# Fitting a minibinder to a bacterial ArsR family regulator

The target is a bacterial transcriptional regulator of the ArsR family, and the binder is a helical protein of 92 residues.

Target sequence: MGLDSQESSEHLRSIFKALGDPIRLRLFSLLTHEELCVCHLTESLKLPQSTVSRHLGVLRSAGLVSTRREGKWMHYRLAEDVPKQLIEMAGPLADRPADGERGECSSLA

Starting binder: SLERAEEIIEEQLKTFRRHARRFMREFAGQLGEEEEEEIELMMTIALLGDIVLGSPKNSPRRKVAARRLRKAAKSDKVDEESRRAVEELLSQ

Modelled complex:
């Protein structure tokens, strides 16, 4: 938050606008626990990948998540500077996925 | 069971709003009261929608969350985009 107070207010509004959607709130909550591949996120929400990717894009534009490409798959994680209070607010909403329930998005074997 | 679901959801709402207010307090002086009310309403809608998405169909929890969500979405402080998103969610 090195911006002036008006830019900080606009950034705050963008954060809440991004989190003010049920799908995006759940995606953010899942990502507070660990980095997840887009296919794990689609399986968790049971939504089409294009829909999930669109919502993740909104979170990324708000500075809440970042991406890492691995082959043909995109991985998402919390951005480095996400305020701790947002993590505390959203973290309890979704449980951490069990290892056997994550699916096989990456080429494990 | 509907009465129990109402109590649980009300407690979840109170807790969630408290967290949102604490985060907004970090930016005190940057938001007016009307903007804070709009944000609290958006977060209320997001939580209620998350409860709908995470609850089994026909469960008391889903019914209560959906009812509260419809009511919250009628506020004049809710923009058209959010209202449409709620209608789409509840139509599923």
């Amino acid at each position: 938050m090195g911006l002036d107070s008006q830019e900080s207010s606009e950034h705050l509004r963008s954060i809440f606008k991004a989190l003010g959607d049920p799908i995006r709130l759940r995606l953010f909550s899942l990502l507070t626990h660990e980095e997840l591949c887009v296919c794990h996120l689609t399986e968790s929400l049971k939504l089409p990948q294009s829909t999930v990717s669109r919502h993740l894009g909104v979170l990324r534009s708000a500075g809440l998540v970042s991406t890492r490409r691995e082959g043909k798959w995109m991985h998402y994680r919390l951005a480095e500077d996400v305020p701790k209070q947002l993590i505390e607010m959203a973290g309890p909403l979704a449980d951490r996925p069990a290892d056997g329930e994550r699916g096989e998005c990456s080429s494990l074997a | 069971s509907l009465e129990r679901a109402e109590e649980i959801i009300e407690e979840q709402l109170k807790t969630f709003r408290r967290h949102a207010r604490r985060f907004m307090r970090e930016f005190a002086g940057q938001l007016g009261e009307e903007e804070e009310e709009e944000i609290e309403l958006m977060m209320t809608i997001a939580l209620l929608g998350d409860i709908v998405l995470g609850s089994p169909k026909n469960s008391p929890r889903r019914k209560v969350a959906a009812r509260r969500l419809r009511k919250a979405a009628k506020s004049d402080k809710v923009d058209e985009e959010s209202r449409r998103a709620v209608e789409e969610l509840l139509s599923q």

The binder's first two helices cover a largely hydrophobic surface. Its Phe23, Met24, Ile39, Met42 and Met43 surround the target's Phe16, while its own Phe16 rests against target Leu25, Met89 and Leu93. At the edges, binder Glu35 and Asp50 form salt bridges with target Arg13 and Arg26.

All structures and binding changes here are predictions, not measurements. Each trial makes its replacements in the template, the best design up to that point, and is compared with it.

## Trial 1: A28G, L31M, D76P

The A28G, L31M, D76P variant shows improved predicted binding. All three positions lie in binder loops. Met31 keeps leucine's contact with target Leu12 and also reaches Arg13. Gly28 grazes target Ser5 and Ser8, while Pro76 makes no lasting contact. Methionine's reach may help, as may a changed loop shape. All three carry forward into the new template.

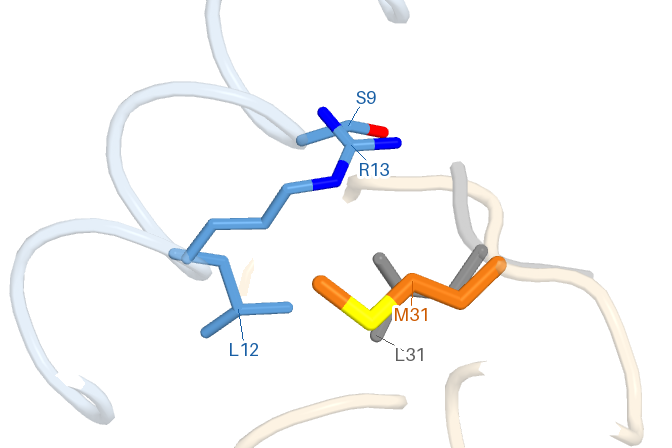
L31M beside target Ser9, Leu12 and Arg13, with the old side chain gray, the new one orange and target residues blue. Each close-up shows one of several predicted models, with close polar atoms joined by dashes; a bond that most other predictions lack is treated as absent in the text.

## Trial 2: F16Q, M24F, L53I

Together, F16Q, M24F and L53I are predicted to be strongly affinity-reducing. In binder helix 1, Gln16 gives up target Leu25 and Met89 and only brushes Leu93, while Phe24 loses target Leu12. Binder Ile53 keeps its predecessor's contacts and adds target Arg26. Putting a polar amide on a hydrophobic patch is a plausible cost.

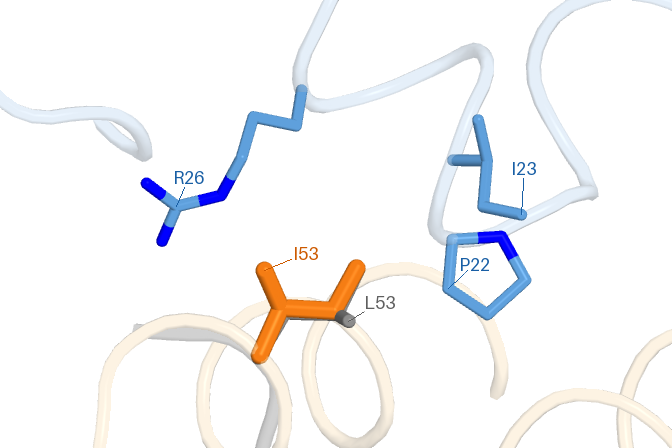
L53I beside target Pro22, Ile23 and Arg26.

## Trial 3: A20V, E35I, A46I

What A20V, E35I and A46I do to modelled binding is weaken it greatly. Binder Val20 trades target Phe16 for Met89, and Ile35 cannot keep the salt bridge to target Arg13. In helix 2, Ile46 adds target Pro22 to alanine's contacts with Gly20, Asp21 and Leu25. Its branched side chain may crowd this close approach.

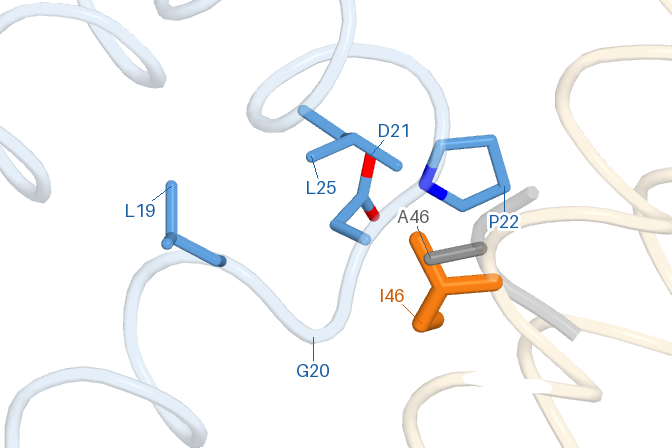
A46I beside target Leu19, Gly20, Asp21, Pro22 and Leu25.

## Trial 4: E35L, M42R, L47A

Once E35L, M42R and L47A are introduced, the design becomes a weaker binder in the prediction. All three loosen helix 2's contacts. Leu35 loses the bridge to target Arg13, and Ala47 no longer reaches target Leu93. Arg42 merely skims target Phe16 and Lys17, where methionine nestled, perhaps because a positive charge suits neither neighbor.

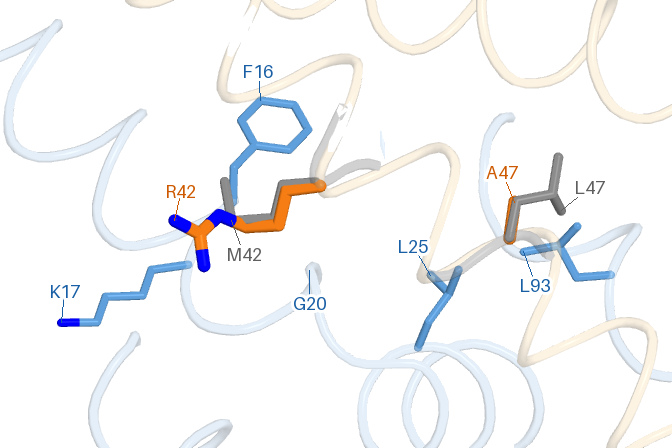
M42R and L47A with target Phe16, Lys17, Gly20, Leu25 and Leu93.

## Trial 5: M24A, F27N, A46E

Once M24A, F27N and A46E are made, the predicted interaction is severely undermined. The variant has no reliable modelled placement, so its contacts are unknown. In the template, binder Met24 and Phe27 both cover target Leu12, and Ala46 adjoins target Asp21. Stripping hydrophobic cover and bringing two acids together could both hurt.

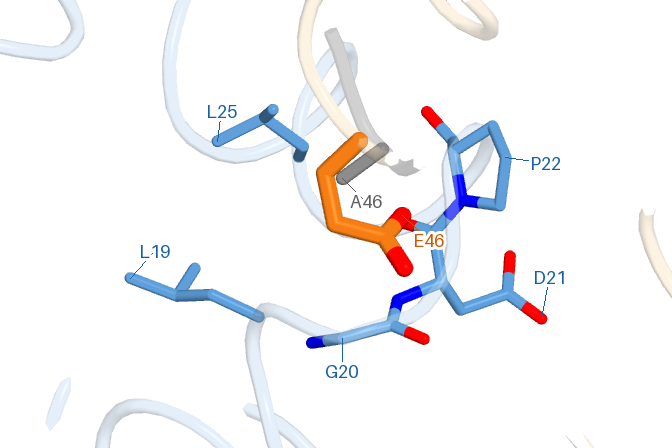
A46E with target Leu19, Gly20, Asp21, Pro22 and Leu25.

## Trial 6: F16W, H19K, A46L

Bottom line on F16W, H19K and A46L: much poorer predicted binding. Binder Trp16 loses target Leu25, while Lys19 keeps histidine's contact with target Met89. Binder Leu46 trades target Asp21 for Leu19, and binder Ala20 and Met24 come away from the target's Phe16. The added bulk may disturb how the helices sit.

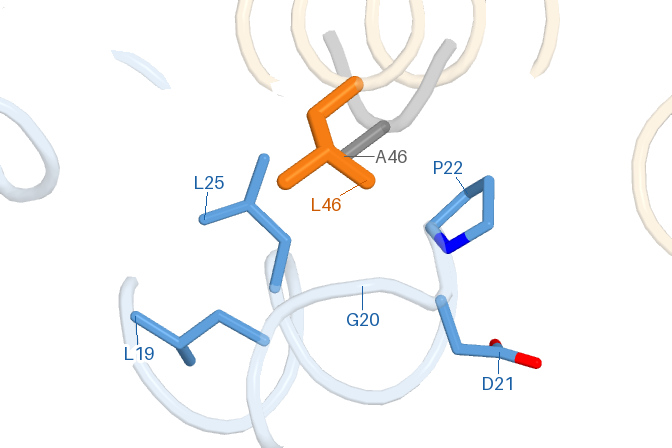
A46L against target Leu19, Gly20, Asp21, Pro22 and Leu25.

## Trial 7: F16Y, A20E, I39L

The F16Y, A20E, I39L variant shows reduced predicted binding. Binder Tyr16 retains target Met89 but loses Leu25 and Leu93. Binder Glu20 and Leu39 both still meet the target's Phe16. The tyrosine hydroxyl and glutamate charge may each be awkward in these oily surroundings.

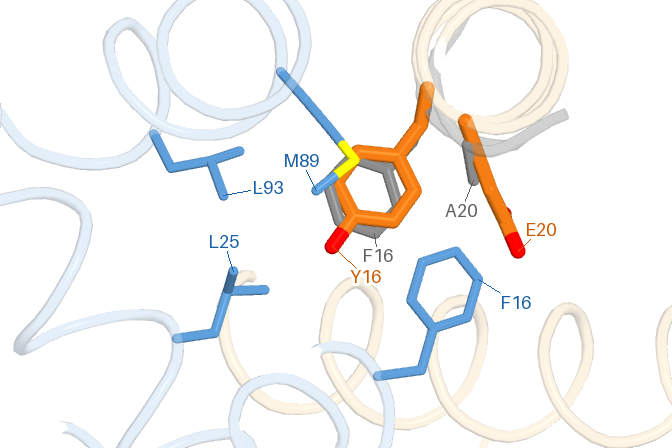
F16Y and A20E with target Phe16, Leu25, Met89 and Leu93.

## Trial 8: E26T, M31L, A46E

The combination of E26T, M31L and A46E is classed as strongly affinity-reducing in the prediction. No dependable bound arrangement emerges. In the template, binder Glu26 hydrogen-bonds to target Gln85, and Met31 lies against target Leu12 and Arg13. Both unplaced variants so far share A46E, which casts suspicion on an acid beside target Asp21 without isolating it.

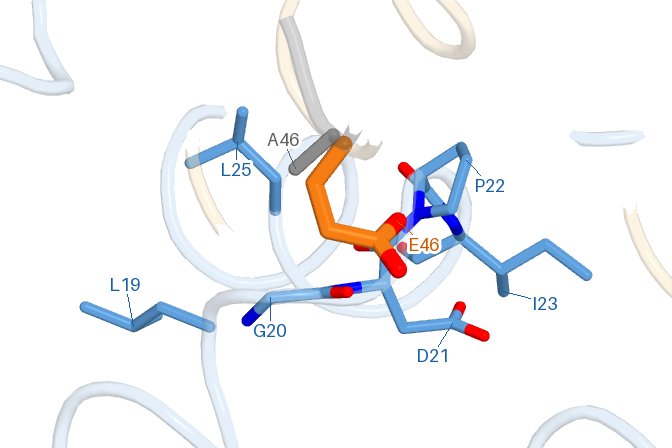
A46E, with the variant laid onto the template's pose, beside target Leu19, Gly20, Asp21, Pro22, Ile23 and Leu25.

## Trial 9: Q30H, M31E, M43E

The expected effect of Q30H, M31E and M43E is to weaken binding sharply. Binder His30 drops a backbone hydrogen bond to target Ser9. Binder Glu31 bonds to that serine but abandons target Leu12 and Arg13, and Glu43 loses target Leu19 while staying against Phe16. Partly burying charges where methionines lay is probably costly.

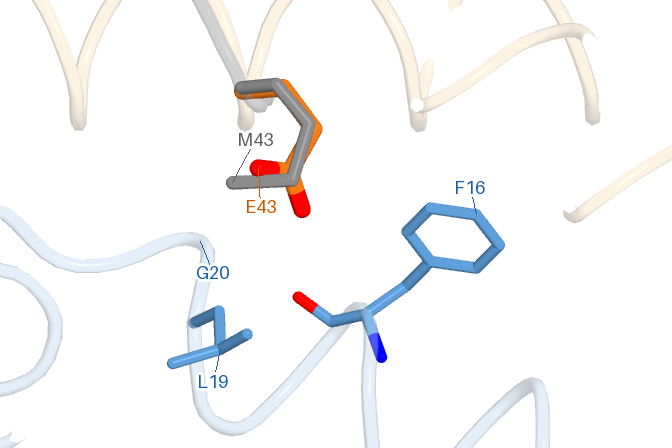
M43E beside target Phe16, Leu19 and Gly20.

## Trial 10: E26S, F27Y, G28N

With E26S, F27Y and G28N, the binder is predicted to be neither appreciably tighter nor weaker. Binder Ser26 loses the hydrogen bond to target Gln85, suggesting that bond is dispensable. Binder Tyr27 keeps an aromatic ring against target Ser8, His11 and Leu12, though it loses Ile15. Binder Asn28 stays peripheral. The template is retained.

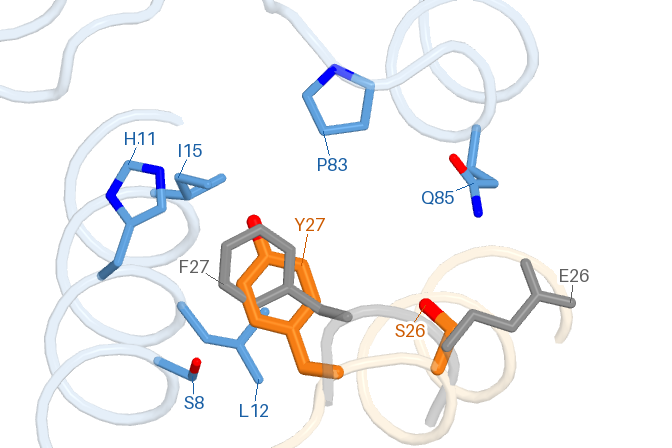
F27Y and E26S with target Ser8, His11, Leu12, Ile15, Pro83 and Gln85.

## Trial 11: M31L, E35L, M43A

Making M31L, E35L and M43A badly undermines the modelled interaction. Binder Leu31 and Leu35 both lose target Arg13, and Ala43 is too short to reach target Phe16 and Leu19. New salt bridges appear elsewhere, including binder Glu38 to target Arg13, but apparently cannot compensate for the thinner hydrophobic center.

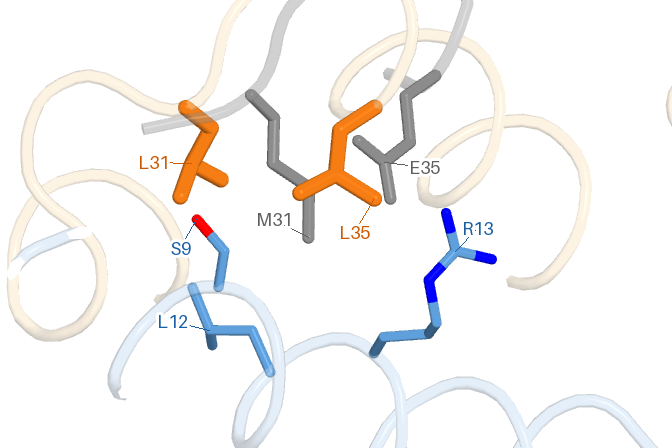
M31L and E35L near target Ser9, Leu12 and Arg13.

## Trial 12: H19L, I39L, L53M

Bottom line on H19L, I39L and L53M: predicted binding is essentially unaffected. Binder Leu19 keeps target Met89 and adds Glu88. Binder Leu39 still meets target Phe16, and Met53 still meets target Pro22 and Ile23. These nonpolar replacements seem to do their predecessors' jobs, making I39L a less likely cause of trial 7's decline. The template stays.

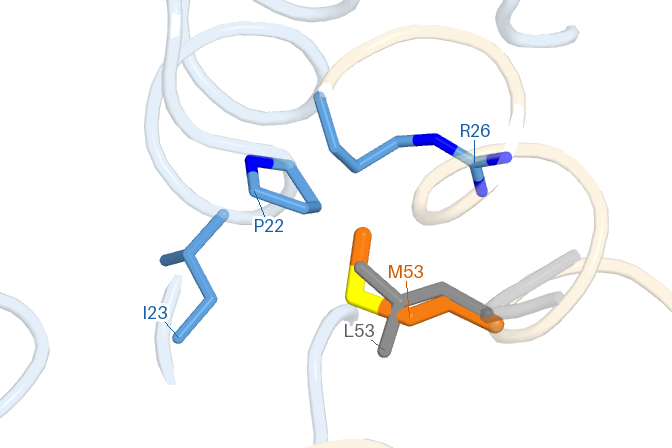
L53M beside target Pro22, Ile23 and Arg26.

## Trial 13: Q30E, D50Q, A85S

The Q30E, D50Q, A85S variant shows about the same predicted binding. Binder Gln50 exchanges the salt bridge to target Arg26 for a hydrogen bond and adds contact with target Leu25 and Leu93, perhaps an even trade. Binder Glu30 only grazes target Ser9 and Arg13, and Ser85 loses a faint contact with target Asp21. None is carried forward.

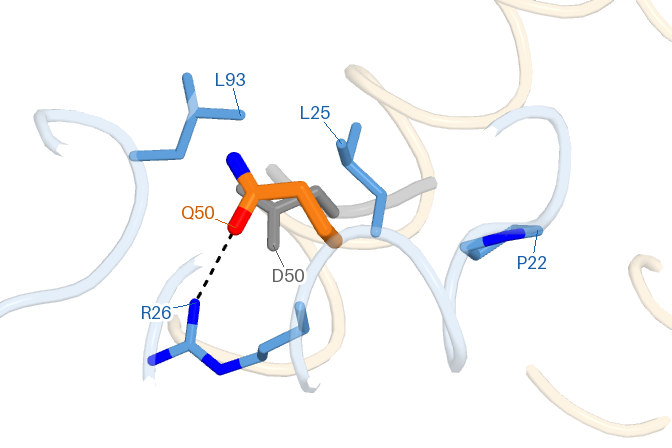
D50Q with target Pro22, Leu25, Arg26 and Leu93.

## Trial 14: G29Y, A46P, L89F

As a set, G29Y, A46P and L89F are computed to be strongly affinity-reducing. Binder Tyr29 settles against target Ser8 and Leu12, Phe89 keeps target Pro22, and Pro46 adds target Leu19 and Pro22. Yet binder Phe16 loses target Leu25. Proline lacks a backbone NH and may distort helix 2, while losing glycine may strain the loop.

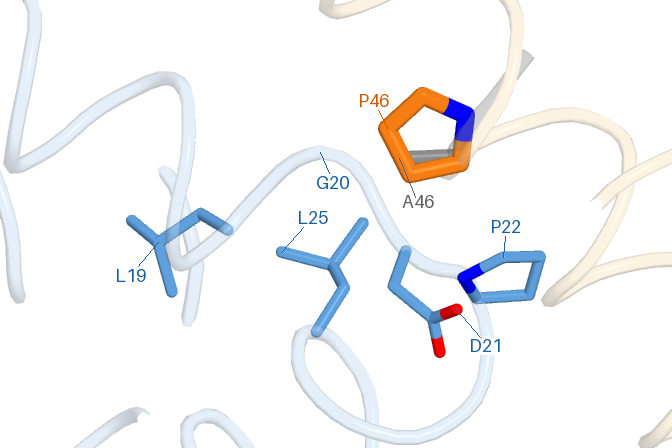
A46P beside target Leu19, Gly20, Asp21, Pro22 and Leu25.

## Trial 15: H19W, D50S, D79S

What H19W, D50S and D79S do to predicted binding is leave it much as it is. Binder Trp19 spreads from target Met89 onto Phe16, Gln85 and Leu86, hydrogen-bonding to the Gln85 backbone. Binder Ser50 loses the salt bridge to target Arg26 but keeps a backbone hydrogen bond, and Ser79 leaves target Lys17. Gains and losses may cancel, and the template stands.

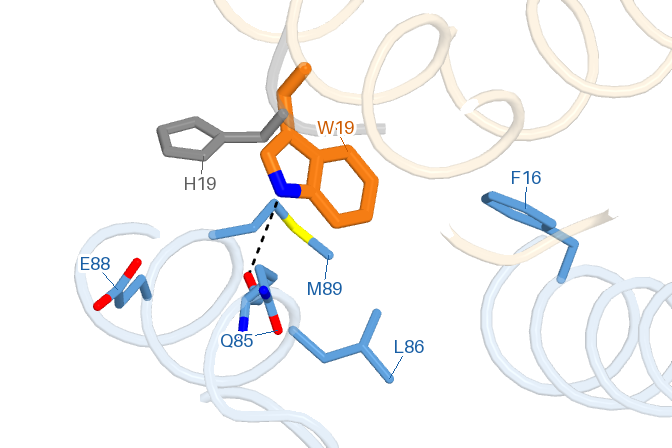
H19W with target Phe16, Gln85, Leu86, Glu88 and Met89.

## Trial 16: F27A, G28I, A46G

Once F27A, G28I and A46G are introduced, the binder is expected to be far weaker. Binder Ala27 keeps only target Leu12, although Ile28 now leans on target Ser9 and Leu12. Binder Gly46 hardly meets the surface that alanine rested on. The missing ring, the missing methyl group and a floppier helix could all contribute.

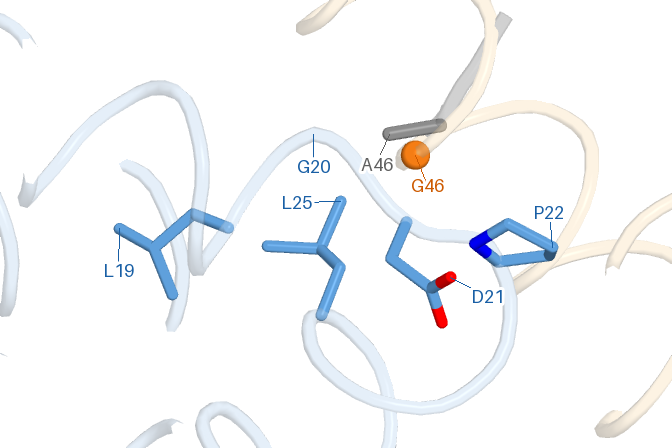
A46G near target Leu19, Gly20, Asp21, Pro22 and Leu25.

## Trial 17: E10R, Q12E, S91A

Once E10R, Q12E and S91A are made, the predicted interaction is roughly preserved. These positions in binder helices 1 and 4 make no lasting target contact before or after, which probably explains why even a charge reversal matters little. The template is unchanged.

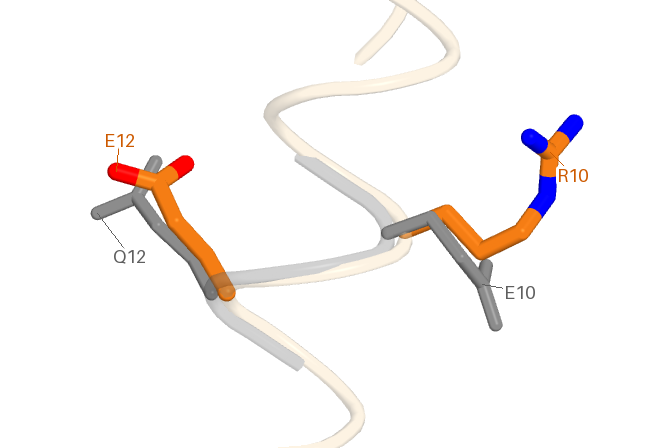
E10R and Q12E, with no target residue close enough to be drawn.

## Trial 18: F23L, Q30D, A85I

Bottom line on F23L, Q30D and A85I: improved predicted binding. Binder Asp30 hydrogen-bonds to target Ser9 and gains a salt bridge to Arg13. In helix 4, Ile85 rests against target Asp21 and Pro22, where alanine hardly reached.

Binder Leu23 keeps target Phe16, Gln85 and Leu86 but gives up Leu12, Ile15 and Pro83. Nearby, binder Phe27 trades some packing for backbone hydrogen bonds with target Ser8 and Ser9. Firmer edges may explain the gain, though no replacement is isolated. All three are kept.

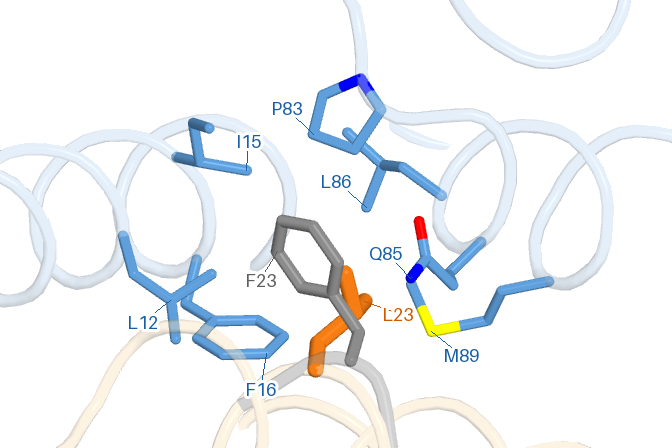
F23L among target Leu12, Ile15, Phe16, Pro83, Gln85, Leu86 and Met89.

## The resulting design

The best design overall comes from trial 18 and carries F23L, A28G, Q30D, L31M, D76P and A85I. It is predicted to bind better than the start, with a confidently modelled interface, although binder Glu81 sits near the like charge of target Asp21.

Final binder: SLERAEEIIEEQLKTFRRHARRLMREFGGDMGEEEEEEIELMMTIALLGDIVLGSPKNSPRRKVAARRLRKAAKSPKVDEESRRIVEELLSQ

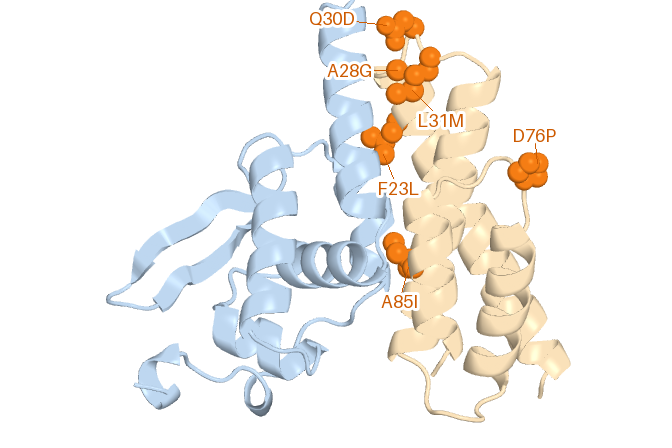
The whole final complex, with the target pale blue, the binder pale orange and side chains that differ from the start as orange spheres.

## What this target wants

Because replacements came in groups, these preferences are inferences. The predictions favor a hydrophobic center, with binder Leu23, Met24, Ile39, Met42 and Met43 around the target's Phe16, and binder Phe16 and Leu47 toward target Leu93. They favor an aromatic ring at binder position 27 and methionine at 31, both over target Leu12.

At binder position 46, facing target Gly20 and Asp21, the predictions favor alanine, seemingly for its small size and helical preference. Every variant with a larger residue, proline or glycine there fared much worse.

At the edges, the favored design places binder Asp30 and Glu35 beside target Arg13, and Ile85 against target Pro22. Binder position 50 appears to accept neutral polar residues near target Arg26, and position 19 accommodates leucine or tryptophan.

The predictions argue against charging or shortening the central methionines, replacing binder Phe16, removing the ring at 27 or making position 35 hydrophobic.